# A nanobody on the helical surface of a Rhodobacterales aldolase

The surface covered by the nanobody was a largely helical face of an aldolase from Rhodobacterales, where a hydrophobic patch lay among basic and acidic side chains. All structures and binding effects described here were inferred by computation, and none was observed experimentally.

Target sequence: MTTFDEREAAFESKFAHDEKMQFIARMRRNRFMAVWASALKGETVEEAREYGKELVRTDLQNVSEDDVVEAVKGYLGDLADEAKIREKMVELLVEAKEQVMAEAEV

Starting nanobody: EVQLVESGGGLVQPGRSLTLSCAASGSTISRYLMGWYRQAPGKQRELVAAILFDIILYADSVKGRFTISRDNAKNSIYLQMNSLRPEDTALYYCARRLGLDSPDAYWGQGTQVTVSS

Predicted complex (target, then binder):
């Protein structure tokens, strides 16, 4: 076994996980969205935990970003409009992707 | 590796205060979901406070008495516990979580808080 073979295997493993990393980032974004939404509603940690489960389940059942936005919009009512929700979706996805990428580089 | 080390526990009388600290190493924690948990003997571990960016959540049982905070320069979070009660007696853990619903977490070893006459 050579050092080159070990490096090549590491590169290929990292690339093979790219779709997996994207999925992990999306689910983390949803969990962060739930924390944000629950805080706007003044909810407890237990309520936020339960909403996080529902939001992740919603995304898994429907692959469309619009379904997550609609769920959060229904949950928040007048506390945030759709434009704000979509802005937060983008912001938290960027954060989640950066975290997932940093974790993989170890 | 990510490591979390709690400190600041002790024996105190009811009505008194303590400040717990959790220092992280091996990774920054500044933008991760962080939490304080506690576990009394024979009971399940329960989340008492969580922080993500500027977002803070509390369990109903500690709201108004406990305050979570973060110092990014020290890569640490804190739990200020005021008006302590005997039912706050527990082993307190710091955790970094992927989400409040996720089983995945990095845990500290815990620091004991005992509130007794």
């Amino acid at each position: 076994m050579t050092t080159f073979d070990e490096r090549e295997a590491a590169f290929e493993s990292k690339f093979a996980h790219d779709e997996k990393m994207q999925f992990i980032a999306r689910m983390r974004r949803n969990r962060f969205m739930a924390v944000w939404a629950s805080a706007l509603k003044g909810e407890t940690v237990e309520e936020a935990r339960e909403y996080g489960k529902e939001l992740v389940r919603t995304d898994l059942q429907n692959v469309s970003e619009d379904d997550v936005v609609e769920a959060v919009k229904g949950y928040l009512g007048d506390l945030a409009d759709e434009a704000k929700i979509r802005e937060k979706m983008v912001e938290l996805l960027v954060e989640a992707k950066e975290q997932v990428m940093a974790e993989a580089e170890v | 590796e990510v490591q979390l080390v709690e400190s600041g526990g002790g024996l105190v009388q009811p009505g008194r205060s303590l400040t717990l600290s959790c220092a992280a190493s091996g990774s920054t924690i500044s933008r991760y979901l962080m939490g304080w948990y506690r576990q009394a003997p024979g009971k399940q571990r329960e989340l008492v406070a969580a922080i993500l960016f500027d977002i803070i959540l509390y369990a109903d049982s500690v709201k108004g008495r406990f305050t979570i905070s973060r110092d990014n320069a020290k890569n640490s979070i804190y739990l200020q516990m005021n008006s302590l009660r005997p039912e706050d007696t527990a082993l307190y853990y710091c955790a970094r979580r992927l989400g409040l619903d996720s089983p995945d977490a990095y845990w500290g070893q815990g620091t004991q808080v005992t509130v007794s006459s």

Residues are numbered sequentially along each chain, without an antibody numbering scheme. Every swap was made in the binder, on the best design so far.

## 1. Leu100Gln + Asp101Glu

In CDR3, Leu100 lay against target Val35, Ala48 and Arg49, while Asp101 touched target Lys53 and formed a salt bridge with target Arg31. The mutant was predicted to underperform the starting design by a wide margin. It had no reliable binding pose, perhaps because glutamine suited the hydrophobic patch poorly or the longer acid misplaced its charge.

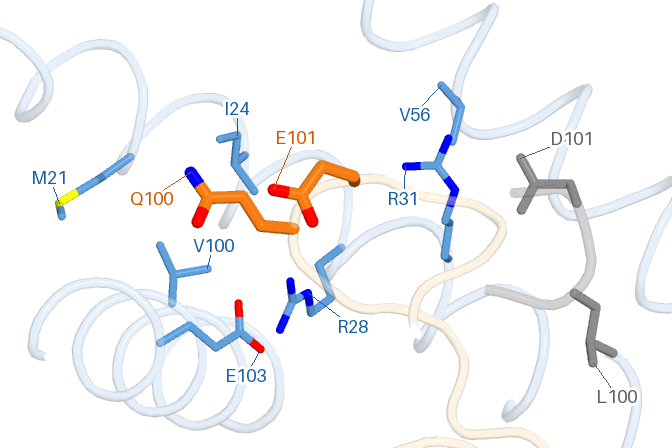
Leu100Gln + Asp101Glu overlaid on the earlier pose, with old side chains gray, new ones orange, and target residues, including Arg28 and Arg31, blue. These views use one predicted model apiece and draw its polar contacts as dashes; the discussion ignores those that don't recur across predictions.

## 2. Tyr58Val + Leu100Asp

Tyr58 in CDR2 shared a backbone hydrogen bond with target Val45, and Leu100 covered target Val35 and Ala48. In summary, the prediction was a severe setback. No dependable contacts emerged. Burying a carboxylate among nonpolar groups was probably costly, although Tyr58Val may have contributed.

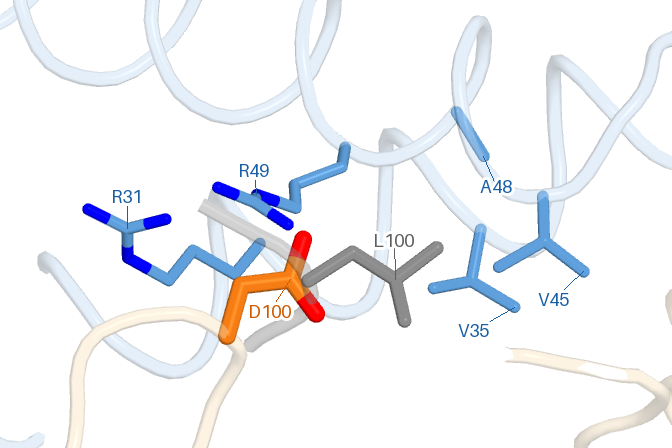
Leu100Asp with target Arg31, Val35, Val45, Ala48 and Arg49.

## 3. Ile29Val + Leu98Tyr + Gly99Thr

Ile29 in CDR1 had no consistent target contact. In CDR3, Leu98 grazed target Arg28, Arg31 and Phe32, and Gly99 brushed the same Arg31. All told, the mutant was predicted to bind more strongly, and all three swaps were carried forward.

Tyr98 now rested against target Arg28 and Glu103, and Thr99 against target Arg28 and Arg31, while Val29 remained unengaged. The larger CDR3 side chains plausibly filled space along the arginines, although no swap was tested alone.

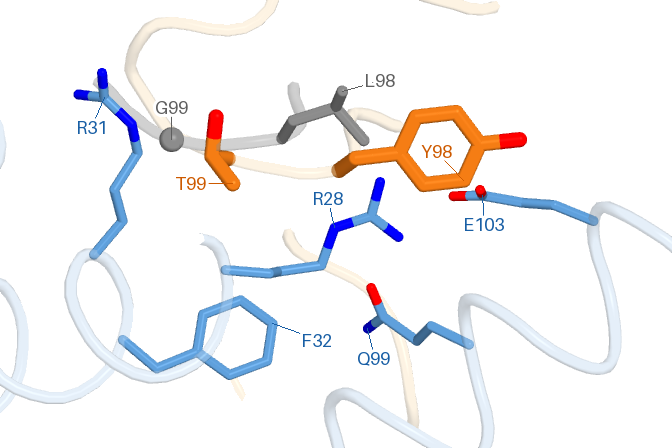
Leu98Tyr + Gly99Thr with target Arg28, Arg31, Phe32, Gln99 and Glu103.

## 4. Leu52Ile + Tyr98Ala

Leu52 in CDR2 contacted target Phe32 and Val35, and Tyr98 met target Arg28 and Glu103. Once both were swapped, the binder was expected to grip far more loosely than the best design so far. Its placement became uncertain, possibly through loss of the aromatic ring, altered branching at position 52, or both.

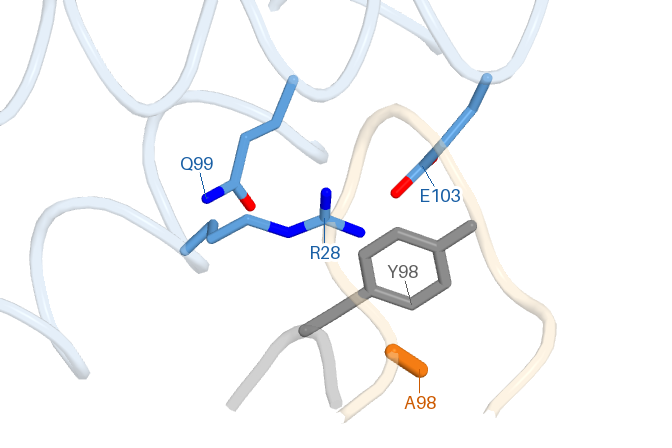
Tyr98Ala on the earlier pose, with target Arg28, Gln99 and Glu103.

## 5. Leu52Phe + Leu100Val

Both leucines touched target Val35, with Leu52 also reaching target Phe32. The binder with these swaps fell far short of the best design so far in predicted binding. No convincing pose was found. Phenylalanine may have crowded the patch, and valine may have been too short for its site.

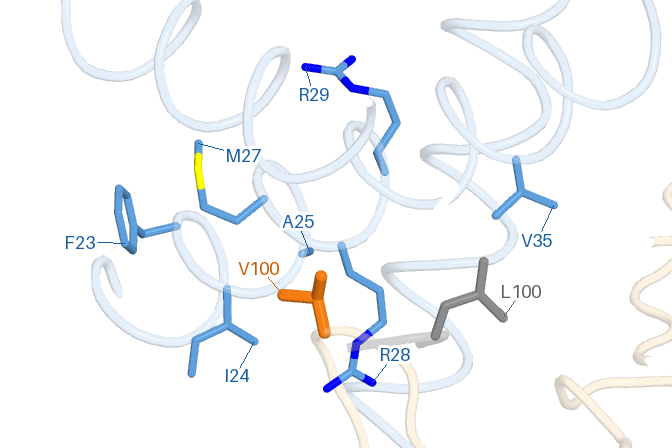
Leu100Val on the earlier pose, with target residues including Arg28 and Val35.

## 6. Tyr32Thr + Ile55Phe + Tyr98Gln

Tyr32 in CDR1 leaned on target Gln99, Ile55 in CDR2 on target Val35 and Trp36, and Tyr98 on target Arg28 and Glu103. The computed result was a large setback. The interface could not be defined, and either the loss of two rings or the added bulk at position 55 could have been responsible.

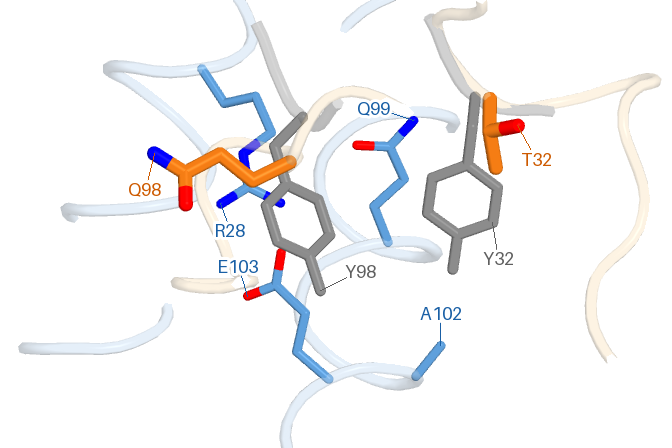
Tyr32Thr + Tyr98Gln on the earlier pose, with target Arg28, Gln99, Ala102 and Glu103.

## 7. Arg31Gln + Leu100Met

The binder's Arg31, in CDR1, formed salt bridges with target Glu95 and Glu98, while Leu100 occupied the hydrophobic patch. Overall, modelled binding was much weaker. No trustworthy pose remained. Glutamine removed a complementary charge and methionine added flexibility, but their effects could not be separated.

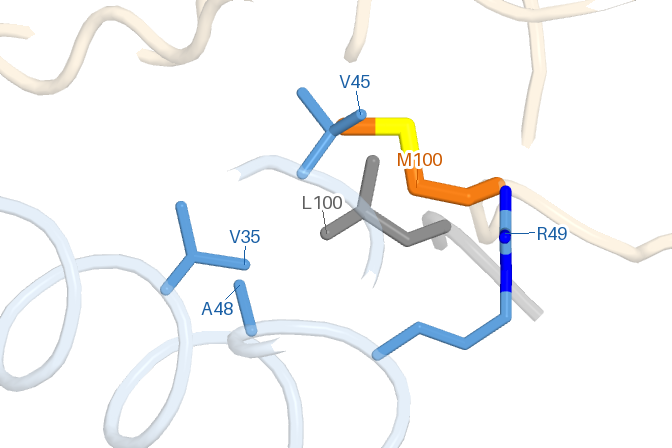
Leu100Met on the earlier pose, with target Val35, Val45, Ala48 and Arg49.

## 8. Tyr58Phe

Tyr58 engaged target Val45 through a hydrogen bond between the two backbones. With its hydroxyl removed, the binder was predicted to hold far more loosely than the best design so far. It could not be placed reliably. The known contact did not explain this, since phenylalanine retains the same backbone groups.

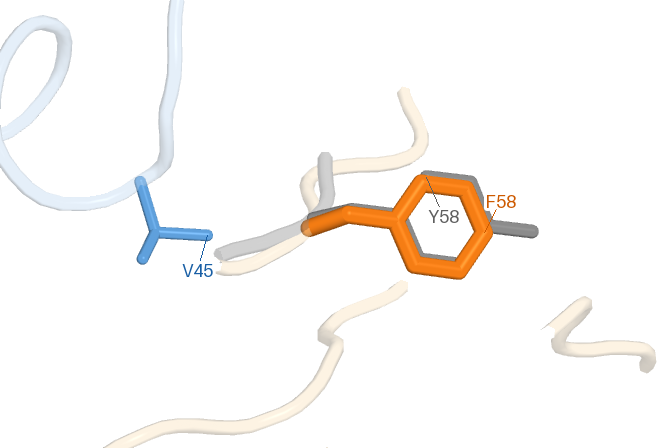
Tyr58Phe on the earlier pose, with target Val45.

## 9. Asp54Gln + Thr99Val + Leu100Asp

Asp54 in CDR2 scarcely reached target Lys88, Thr99 lay along target Arg28 and Arg31, and Leu100 met target Val35, Ala48 and Arg49. In the predictions, this mutant greatly underperformed the best design so far. Its contacts were unresolved. As in the second mutant, a charge in the hydrophobic patch was a plausible but unisolated cause.

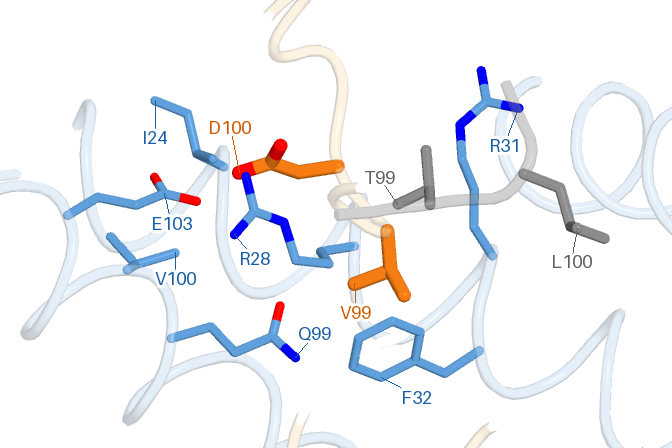
Thr99Val + Leu100Asp on the earlier pose, with target residues including Arg28, Arg31 and Phe32.

## 10. Arg31Glu

Binder Arg31 paired with target Glu95 and Glu98 and made a backbone hydrogen bond to target Gln99. Reversing its charge amounted to a major predicted setback. No clear pose survived, probably because the new glutamate repelled the two acids that arginine had attracted.

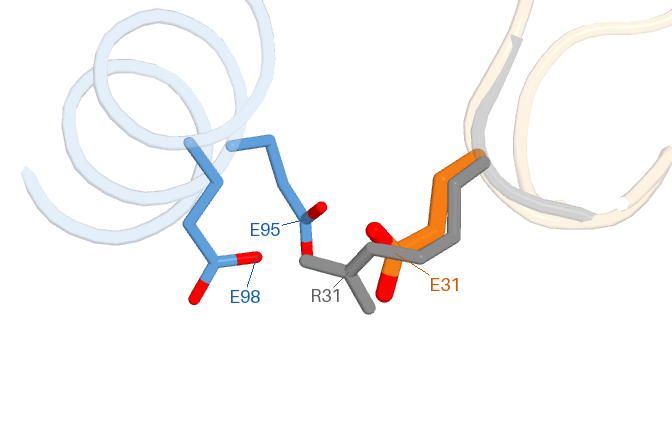
Arg31Glu on the earlier pose, with target Glu95 and Glu98.

## 11. Leu52Gly + Ile56Val

Leu52 sat against target Phe32 and Val35, whereas Ile56, also in CDR2, only skimmed target Ala39. Taken together, the swaps gave much weaker computed binding. The pose was indeterminate. Glycine seemed the likelier cause, since it removes all side-chain packing and loosens the backbone.

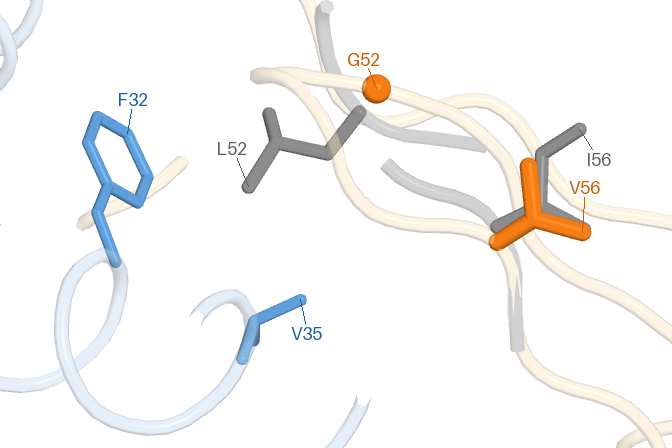
Leu52Gly + Ile56Val on the earlier pose, with target Phe32 and Val35.

## 12. Tyr32Ala + Phe53Ile + Leu100Trp

Tyr32 touched target Gln99, Phe53 in CDR2 nestled among target Phe32, Leu92 and Glu95, and Leu100 covered target Val35 and Ala48. After these swaps, the expected grip was far looser than that of the best design so far. No firm interface emerged. Tryptophan may have overfilled its site while the smaller replacements left gaps.

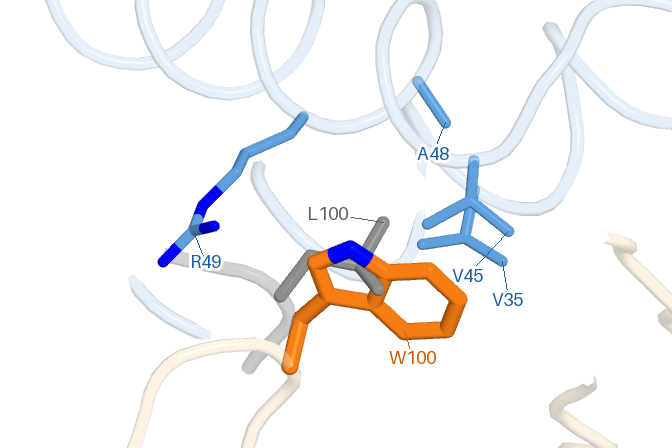
Leu100Trp with target Val35, Val45, Ala48 and Arg49.

## 13. Ile55Trp + Ala59Met

In CDR2, Ile55 adjoined target Val35 and Trp36, and Ala59 lightly touched target Val45. The mutant was predicted to trail far behind the best design so far. Its position on the target was unsettled, and either enlarged side chain may have obstructed a close approach.

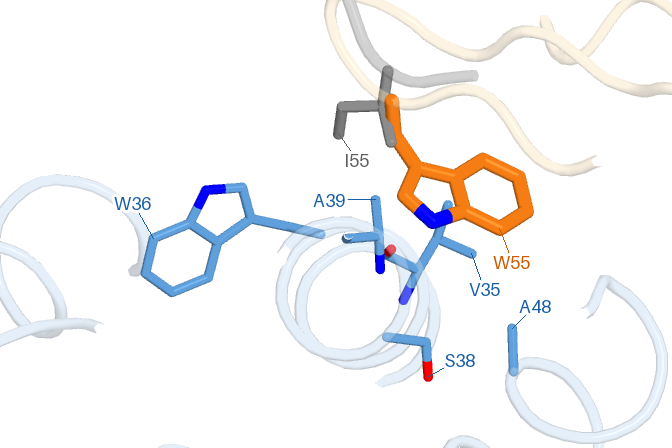
Ile55Trp on the earlier pose, with target residues including Val35, Trp36 and Ala39.

## 14. Asp101Ile

Asp101 formed a salt bridge with target Arg31 and lay against target Arg49. The modelled outcome was a steep setback. No credible pose was obtained, most likely because isoleucine could not pair with these basic neighbours.

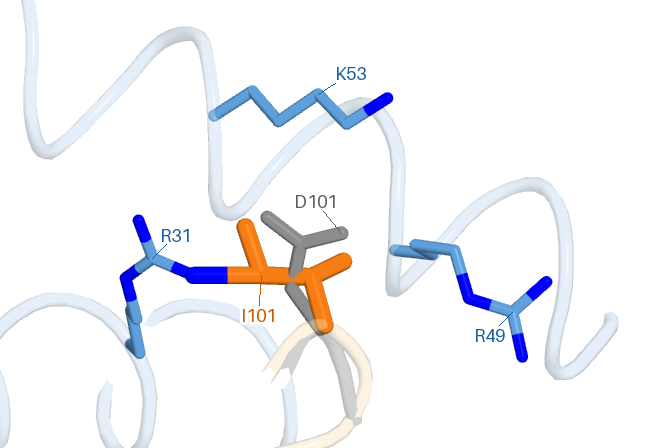
Asp101Ile with target Arg31, Arg49 and Lys53.

## 15. Leu52Val

Leu52 spanned target Phe32 and Val35. All told, the valine mutant was predicted to bind more strongly, and the swap was kept. Val52 retained only the contact with target Phe32, and binder Asp60 lost its contact with target Thr44. These losses did not explain the gain, although a compact side chain may have let the loop settle more comfortably.

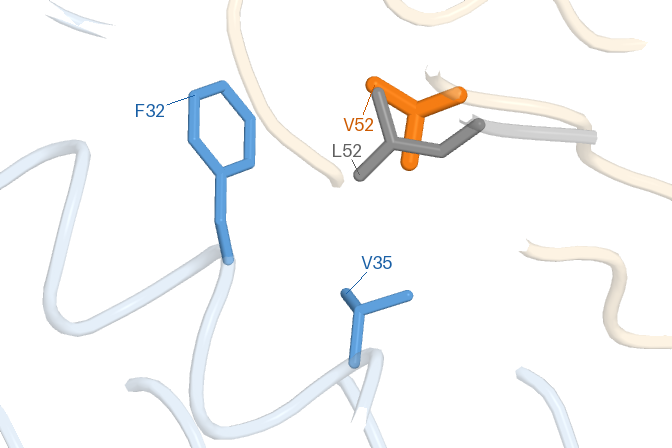
Leu52Val with target Phe32 and Val35.

## 16. Pro103Glu + Ala105Val

Neither Pro103 nor Ala105, both in CDR3, touched the target consistently. Once they were swapped, the binder was expected to grip more tightly than the best design so far, and both swaps were retained. The new residues also made no lasting contact, but binder Arg31 gained packing against target Gln99, as did Asp101 against target Arg31. This suggested an indirect effect, perhaps through loop shape.

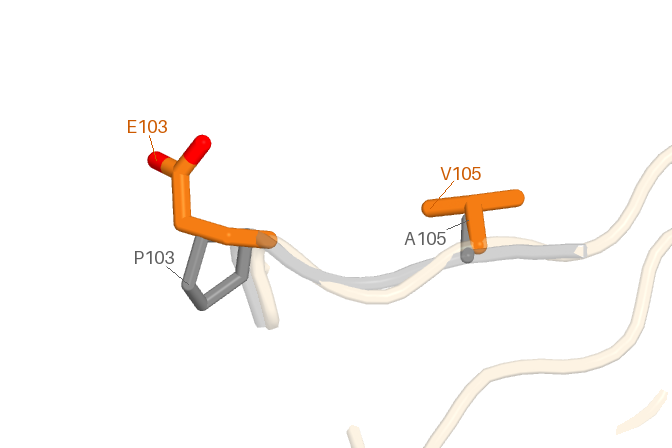
Pro103Glu + Ala105Val, with no target residue near enough to be drawn.

## What the predictions favored

The best design overall carried Ile29Val + Leu52Val + Leu98Tyr + Gly99Thr + Pro103Glu + Ala105Val. Its interface was confidently modelled, and its predicted binding far exceeded that of the starting nanobody.

Final sequence: EVQLVESGGGLVQPGRSLTLSCAASGSTVSRYLMGWYRQAPGKQRELVAAIVFDIILYADSVKGRFTISRDNAKNSIYLQMNSLRPEDTALYYCARRYTLDSEDVYWGQGTQVTVSS

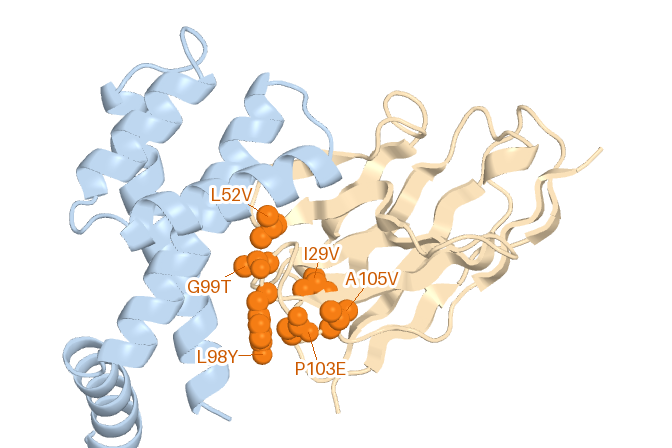
The final complex, with the target pale blue, the binder pale orange and side chains that differ from the start as orange spheres.

The predictions favored a hydrophobic centre, with binder Val52, Phe53, Ile55, Leu57 and Leu100 covering the region around target Phe32, Val35, Trp36 and Ala48. Valine was preferred to leucine at position 52. Every mutant that replaced Leu100 or enlarged Ile55 fared much worse, although each carried other swaps.

Around this centre, the predictions favored complementary charges: arginine at binder position 31, near target Glu95 and Glu98, although its salt bridges were absent from the final model, and aspartate at position 101, facing target Arg31. Tyr98 and Thr99, which accompanied a gain, supplied packing along the target's arginines, and Glu103 + Val105 in the binder appeared to help indirectly. The clearest swaps to avoid, each tested alone, were an acid at binder position 31, a hydrophobic replacement for Asp101, and removal of the Tyr58 hydroxyl.